The target is a type II toxin-antitoxin system HicB family antitoxin from Streptococcus.

Target sequence: MVSVEKVYYPAYVIQDSEGGYKAYLPDFGNDCIASSNNLQETVKGAREALHTCIFKHAQQGNKLPKPYTGTPLTTGLLVEIDVWLEPIIDRANMQAVNKNTTAPRWLIRLAEEKGINFSEVLQAALKQELGITNYIPRAIFDDEDSKGE

Starting nanobody, numbered sequentially along the chain: QVQLVESGGGLVQAGDSLRVSCAGSGFFPNMLALGWFRQAPGKEREFVASIDLFGRTEYADSVRGRFTISRDNAESMMYLQMNSLKPEDTAVYYCAATDSGSFRGSSGSSKVYWGQGTQVTVSS

All structures and binding outcomes here are predictions, with no affinity measurements behind them.

Q: The binder's L32, in CDR1, packs against the target's Y24 and N30. What does L32M do?

A: The modelled interaction gets stronger, and the mutant becomes the running best. M32 keeps only the Y24 contact. Elsewhere, the binder's N73 gains a hydrogen bond to the backbone of target L73, while its L53 leaves target Y12. Flexible methionine may let the surfaces settle together better.

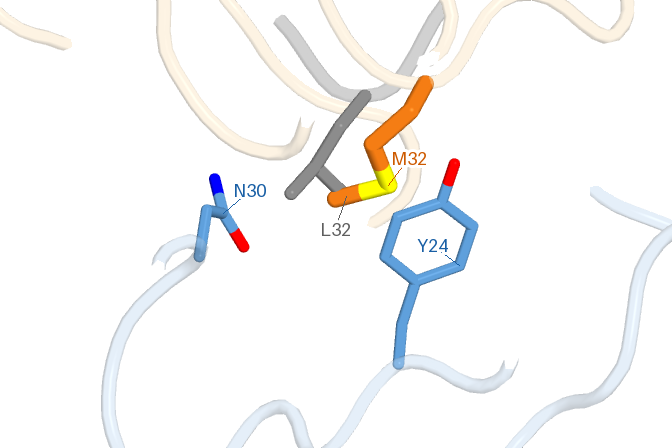
L32M beside target Y24 and N30, with the old side chain gray, the new one orange and target residues blue. Here and below, any dashes link polar atoms that lie close in one sampled model; only those that persist from model to model count as bonds in the text.

Q: In the binder's CDR3, G101 only grazes target Y24 and N30, and K111 makes no lasting contact. How does G101F+K111A fare?

A: The modelled interaction gets much stronger, and both mutations are carried forward. F101 lies against target Y24, P26, G29, N30 and I33, and its backbone hydrogen-bonds to that N30. The binder's own N30 gains a hydrogen bond to the backbone of target Q15. With A111 still out of contact, the ring filling a vacant patch is the likelier cause, though the mutations are not tested apart.

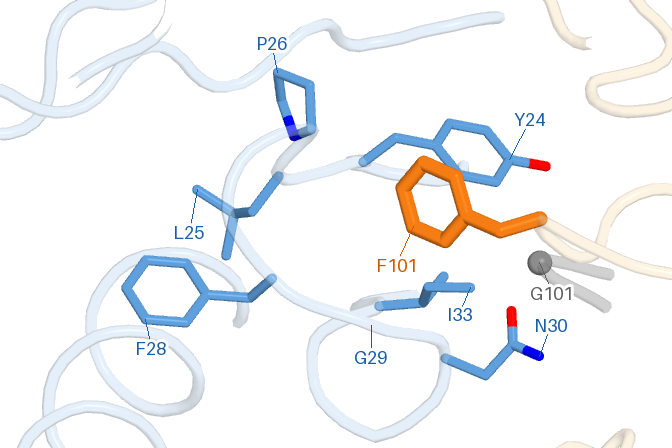
G101F among target Y24, P26, G29, N30 and I33.

Q: Binder F27, in CDR1, rests on target Q15, D16 and S17. Binder L53, in CDR2, touches target L73 and T74 and shares a backbone hydrogen bond with L73. What follows from F27E+L53A?

A: The modelled interaction gets weaker, so neither is kept. E27 hydrogen-bonds to S17 but brings a negative charge close to D16. A53 retains the backbone bond and the T74 contact but no longer packs on L73. Charge repulsion, lost packing or both could be responsible.

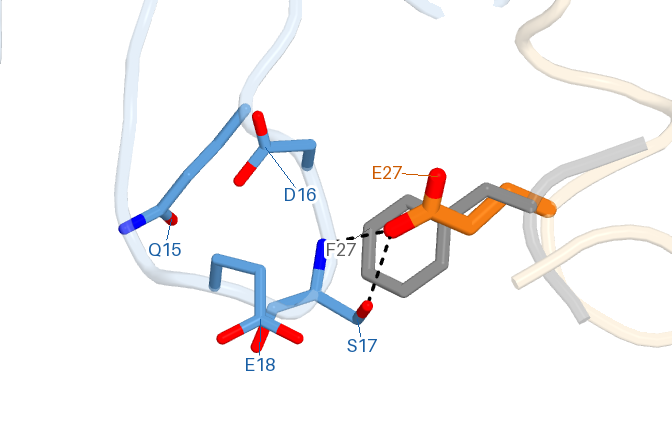
F27E near target Q15, D16 and S17.

Q: The binder's R56, in CDR2, hydrogen-bonds to the backbone of target P26. What happens with R56Y?

A: This mutation makes the modelled interaction much weaker and is dropped. The mutant cannot be placed reliably on the target, so its contacts are unknown. Tyrosine probably cannot reproduce the way arginine's long, flexible side chain donates a hydrogen bond to a backbone carbonyl.

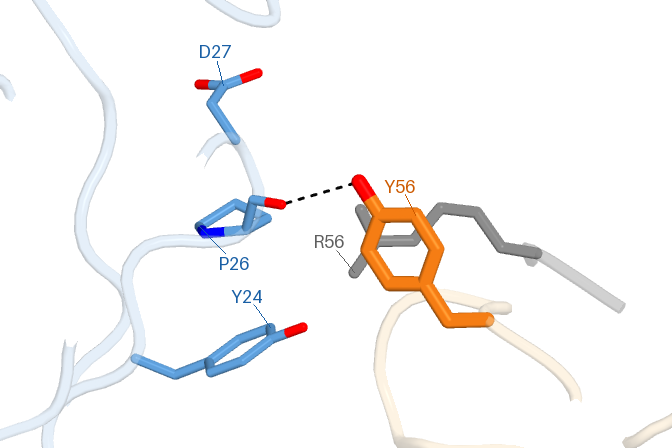
R56Y near target Y24, P26 and D27.

Q: Binder M32 sits against target Y24. With F101 now present, what is the effect of the reversal M32L?

A: The modelled interaction gets much weaker, and methionine stays. L32 still touches Y24, but hydrogen bonds disappear between binder N30 and the backbone of target Q15, and between the backbone of binder D99 and Y24. Branched leucine may seat the neighbouring loops less well.

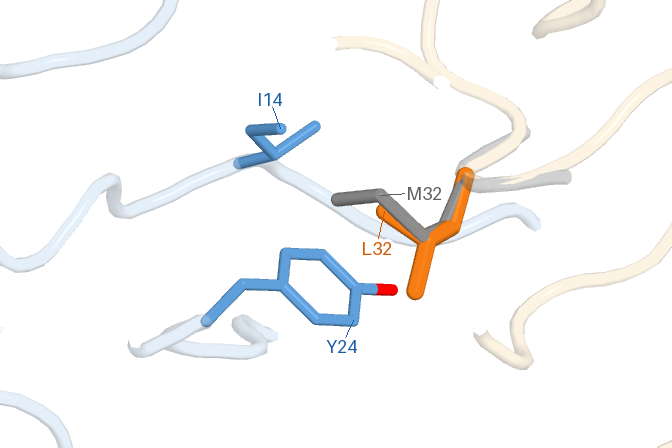
M32L beside target I14 and Y24.

Q: Binder G55, in CDR2, brushes target L73, while F101 covers the target patch from Y24 to I33. What comes of G55H+F101P?

A: The result is a much weaker modelled interaction, and the pair is discarded. H55 finds no stable partner, and P101 touches only Y24, N30 and I33. The binder shifts: its N30 trades target I14 and Q15 for T75, its F54 picks up Y24 and L73, and its L53 loses the backbone bond to L73. Proline lacks both the aromatic ring and a backbone NH, which may matter, but H55 could contribute too.

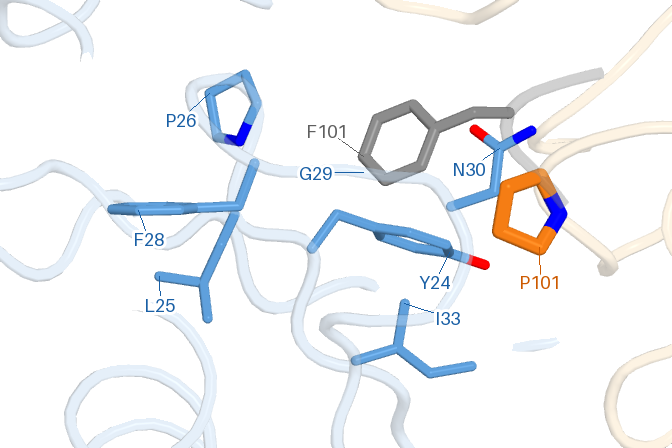
F101P among target Y24, P26, G29, N30 and I33.

Q: The binder's F54, in CDR2, nestles among target Y12, P26, Y68 and P72, and its F101 also reaches P26. F54Y+F101Y adds a hydroxyl to each ring. With what result?

A: The modelled interaction gets much weaker, and both phenylalanines remain. No dependable binding position emerges. A hydroxyl needs room and a hydrogen-bond partner, and one or both sites may lack them.

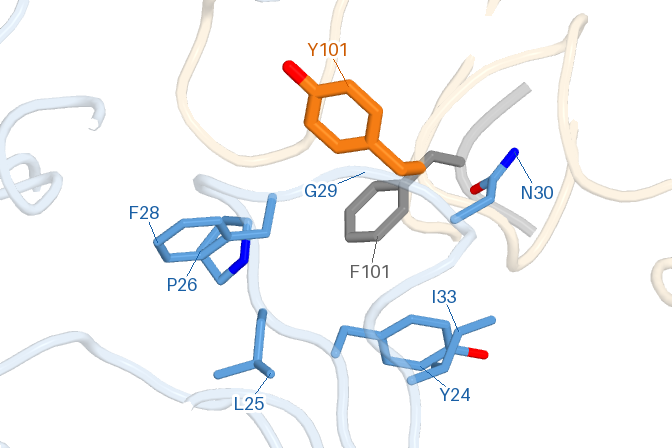
F101Y with target Y24, P26, G29, N30 and I33.

Q: Binder M32 and F101 both lean on target Y24, with F101 extending to P26, G29, N30 and I33. How does M32F+F101G compare with the running best?

A: Its modelled interaction is much weaker, and it is set aside. F32 packs on Y24, but G101 merely grazes target N30, and binder N73 loses its bond to target L73. A ring at 32 apparently cannot make up for emptying the patch under 101.

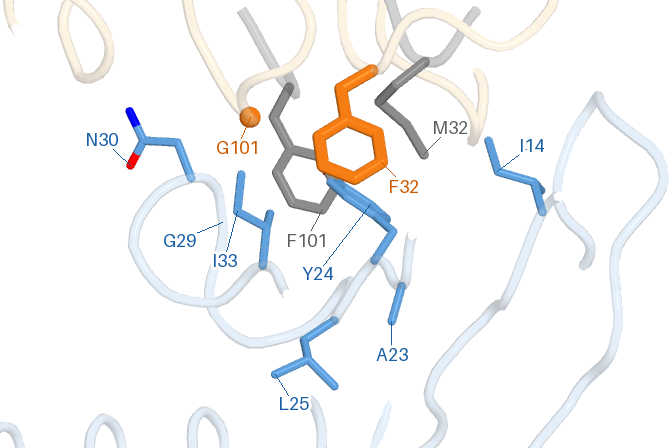
M32F+F101G around target Y24, G29, N30 and I33.

Q: In CDR3, binder S100 lightly touches target N30 and I33, both of which F101 packs against. What does S100Y+F101V do?

A: The modelled interaction gets much weaker, leaving the running best unchanged. Y100 packs on N30 and I33, and the backbones of binder S102 and R104 gain hydrogen bonds to target N30. V101 keeps its own backbone bond but misses P26 and I33. The added contacts seem not to replace the reach of phenylalanine, although Y100 may carry a cost of its own.

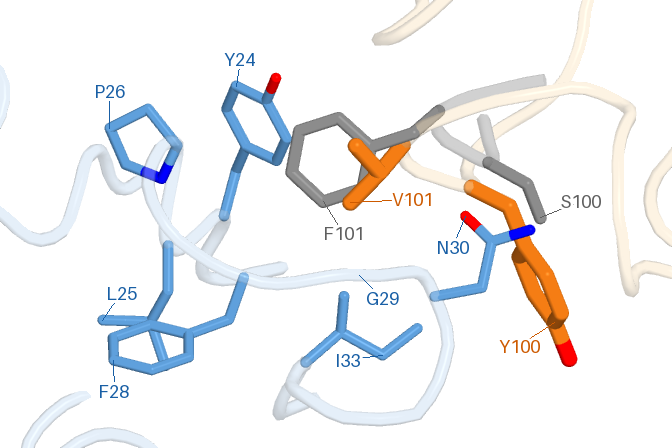
S100Y+F101V beside target Y24, P26, G29, N30 and I33.

Q: Binder S106, further along CDR3, has no regular contact with the target. What about S106R?

A: The modelled interaction stays about the same, and the mutation is not kept. R106 just brushes target D31. Opposite charges that meet so loosely, probably in open solvent, would be expected to add little.

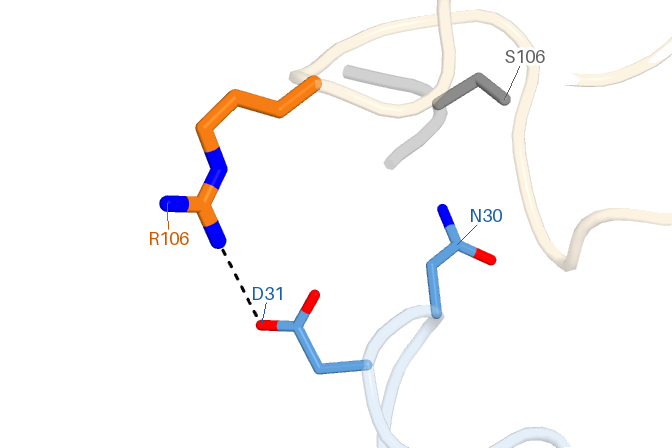
S106R near target N30 and D31.

Q: Binder L53 lies against target L73 and T74, bonded backbone to backbone with L73, while S107 in CDR3 has no steady partner. How does L53R+S107D turn out?

A: The modelled interaction gets much weaker, and neither mutation goes forward. The mutant's placement is too uncertain to read contacts from. A long, charged arginine where leucine packs is the more plausible problem, but D107 cannot be excluded.

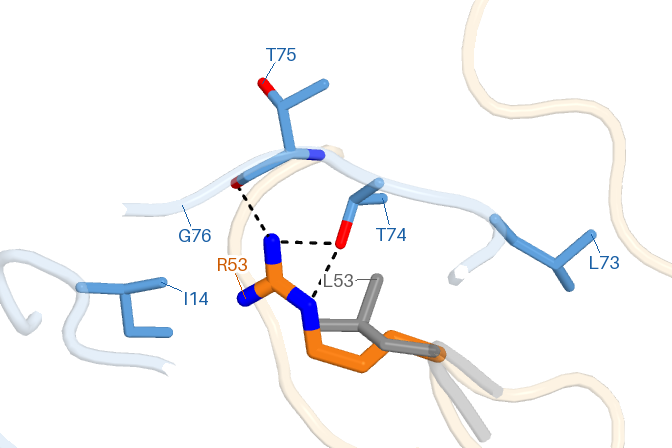
L53R near target I14, L73, T74 and T75.

Q: The binder's N30, in CDR1, packs on target I14 and hydrogen-bonds to the backbone of Q15. Its S102, in CDR3, skims the target's N30. What is the outcome of N30D+S102G?

A: A much weaker modelled interaction rules the pair out, and no reliable pose is found. Aspartate lacks asparagine's side-chain hydrogen-bond donor and would put a charge against nonpolar I14. Glycine may also loosen CDR3.

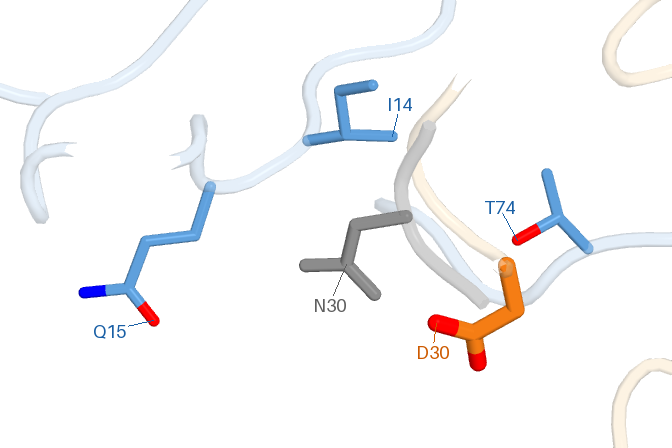
N30D beside target I14, Q15 and T74.

Q: Binder A33, in CDR1, makes no consistent target contact, and S100 grazes target N30 and I33. What does A33L+S100D bring?

A: The modelled interaction gets much weaker, so both are dropped. L33 remains out of contact, and D100 only skims target Y24, N30 and I33. Binder D99 gains hydrogen bonds to target S17 but comes close to the like-charged D16. Binder F27 loses Q15 and D16, and binder N30 loses its Q15 bond. Extra bulk or charge may displace the loops, but the contacts do not show which.

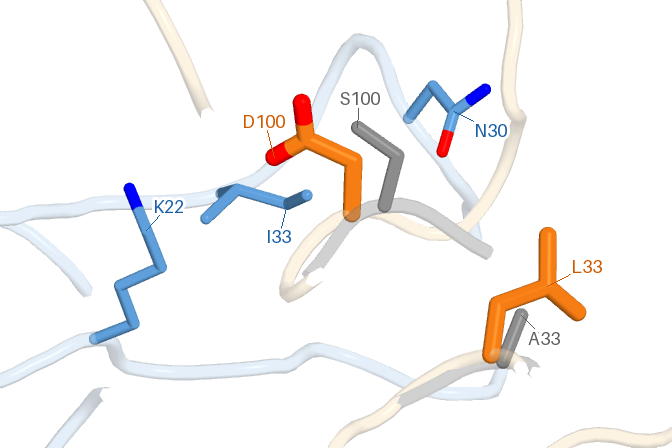
A33L+S100D with target K22, N30 and I33.

Q: Binder F54 occupies the site formed by target Y12, P26, Y68 and P72. What happens with F54S?

A: On its own, this mutation makes the modelled interaction much weaker, and F54 stays. The mutant finds no trustworthy position on the target. Small, polar serine presumably leaves these tyrosine and proline rings with little to pack against.

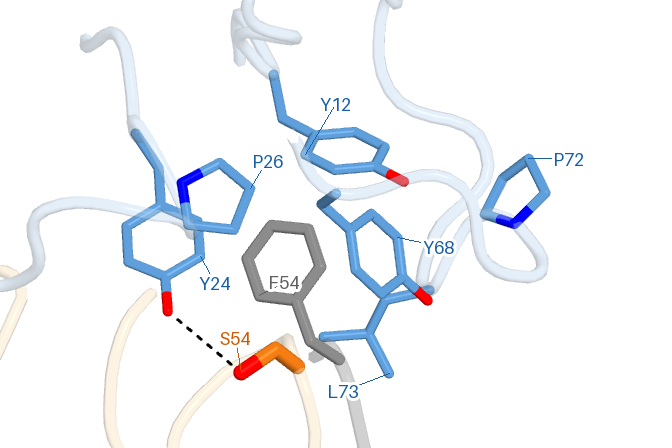
F54S among target Y12, P26, Y68 and P72.

Q: Binder F54 packs among those same target rings, and S102 lightly touches target N30. How does F54I+S102T fare?

A: The modelled interaction again gets much weaker, with no reliable pose, and the mutant is discarded. Isoleucine is hydrophobic but branched, so the site may need phenylalanine's flat shape as well as its nonpolar surface. T102 could share the responsibility.

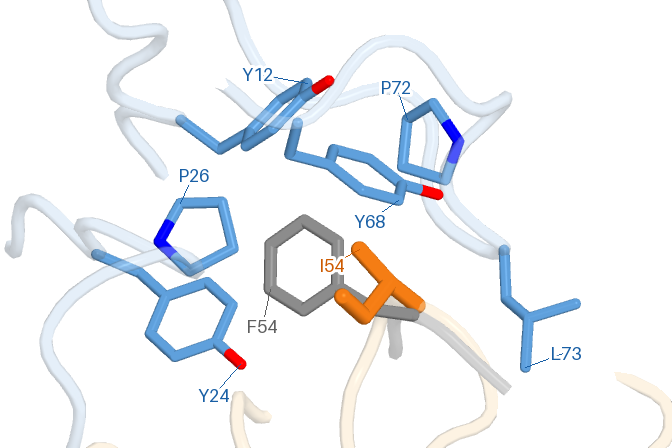
F54I among target Y12, P26, Y68 and P72.

Q: Binder S107 makes no sustained contact with the target. What is the effect of S107Y?

A: There is essentially no change in the modelled interaction, and serine is retained. Y107 does pack on target N30, but an extra contact at what is probably the rim of the interface seems to be worth little.

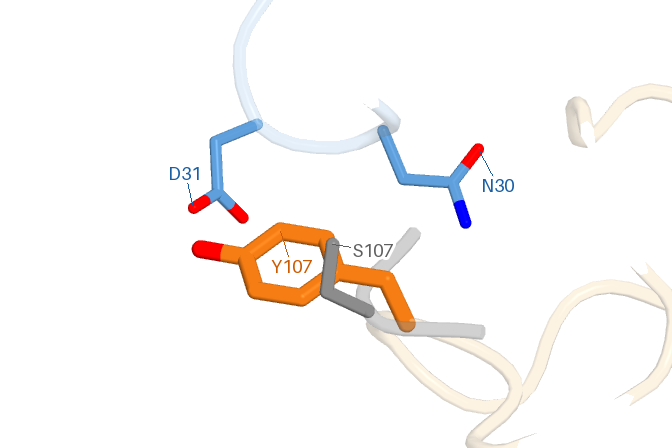
S107Y near target N30 and D31.

Q: Binder N30 touches target I14 and bonds to the Q15 backbone, while binder S100 brushes target N30 and I33. What results from N30D+S100A?

A: The modelled interaction gets much weaker, and the running best stands. The pose is again uncertain. N30D has now given this result with different partner mutations, which points to the aspartate and its missing donor without isolating it.

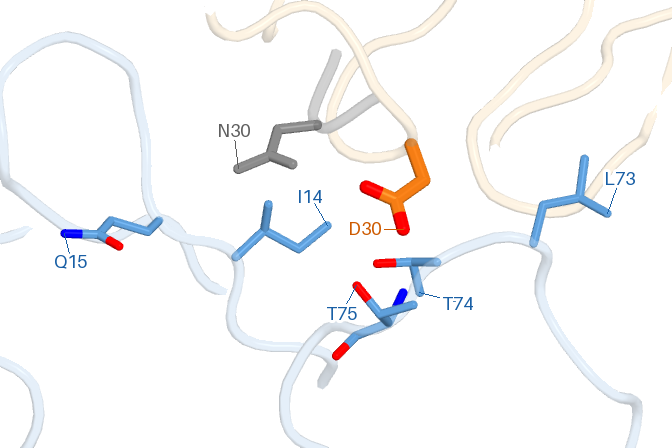
N30D, laid onto the running best's pose, near target I14, Q15 and T74.

Q: In CDR3, binder D99 forms a salt bridge with target K22 and a backbone hydrogen bond to Y24, and S102 grazes target N30. What does D99E+S102N do?

A: The modelled interaction gets stronger, and both mutations are kept. E99 gives up the salt bridge but still packs on K22 and keeps the Y24 bond. It also reaches D16 and hydrogen-bonds to S17, including its backbone. N102 hydrogen-bonds to target N30. The longer side chains may meet their polar partners more easily, though neither can be credited alone.

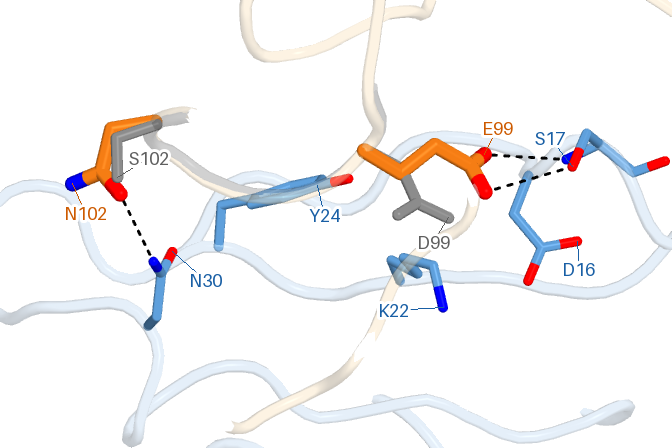
D99E+S102N with target D16, S17, K22, Y24 and N30.

The best design overall is L32M+D99E+G101F+S102N+K111A, with a confidently predicted interface and a much stronger modelled interaction than the starting nanobody.

Its sequence: QVQLVESGGGLVQAGDSLRVSCAGSGFFPNMMALGWFRQAPGKEREFVASIDLFGRTEYADSVRGRFTISRDNAESMMYLQMNSLKPEDTAVYYCAATESFNFRGSSGSSAVYWGQGTQVTVSS

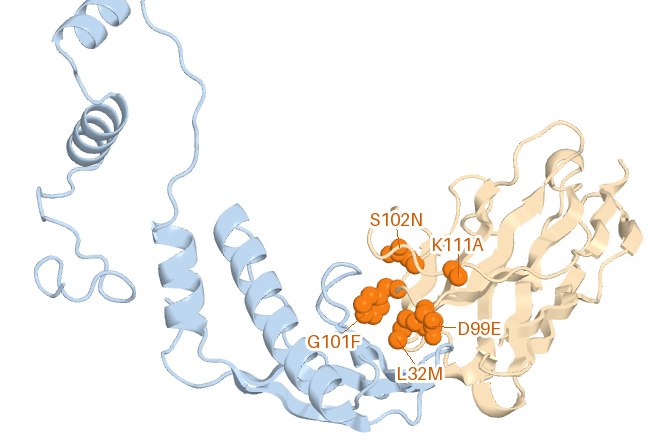
The whole final complex, with the target pale blue, the binder pale orange and the side chains that differ from the start as orange spheres.

Q: What does this target want from a binder?

A: The predictions favor phenylalanine at binder position 54, among target Y12, P26, Y68 and P72, and at 101, across target Y24, P26, G29, N30 and I33. Methionine is preferred to leucine at 32, beside target Y24. Binder F27 and L53 supply further packing, and framework R71 rests on target L73.

Around this packing, the predictions favor hydrogen-bond donors for the target's backbone: asparagine at binder 30 for Q15 and arginine at 56 for P26. Glutamate at 99 and asparagine at 102 do well together, reaching target S17 and N30.

They argue against replacing either central phenylalanine or R56, and, less certainly because those mutations come in pairs, against acidic residues at 27, 30 or 100 and a small or charged residue at 53. Larger side chains at 106 or 107 bring no predicted gain.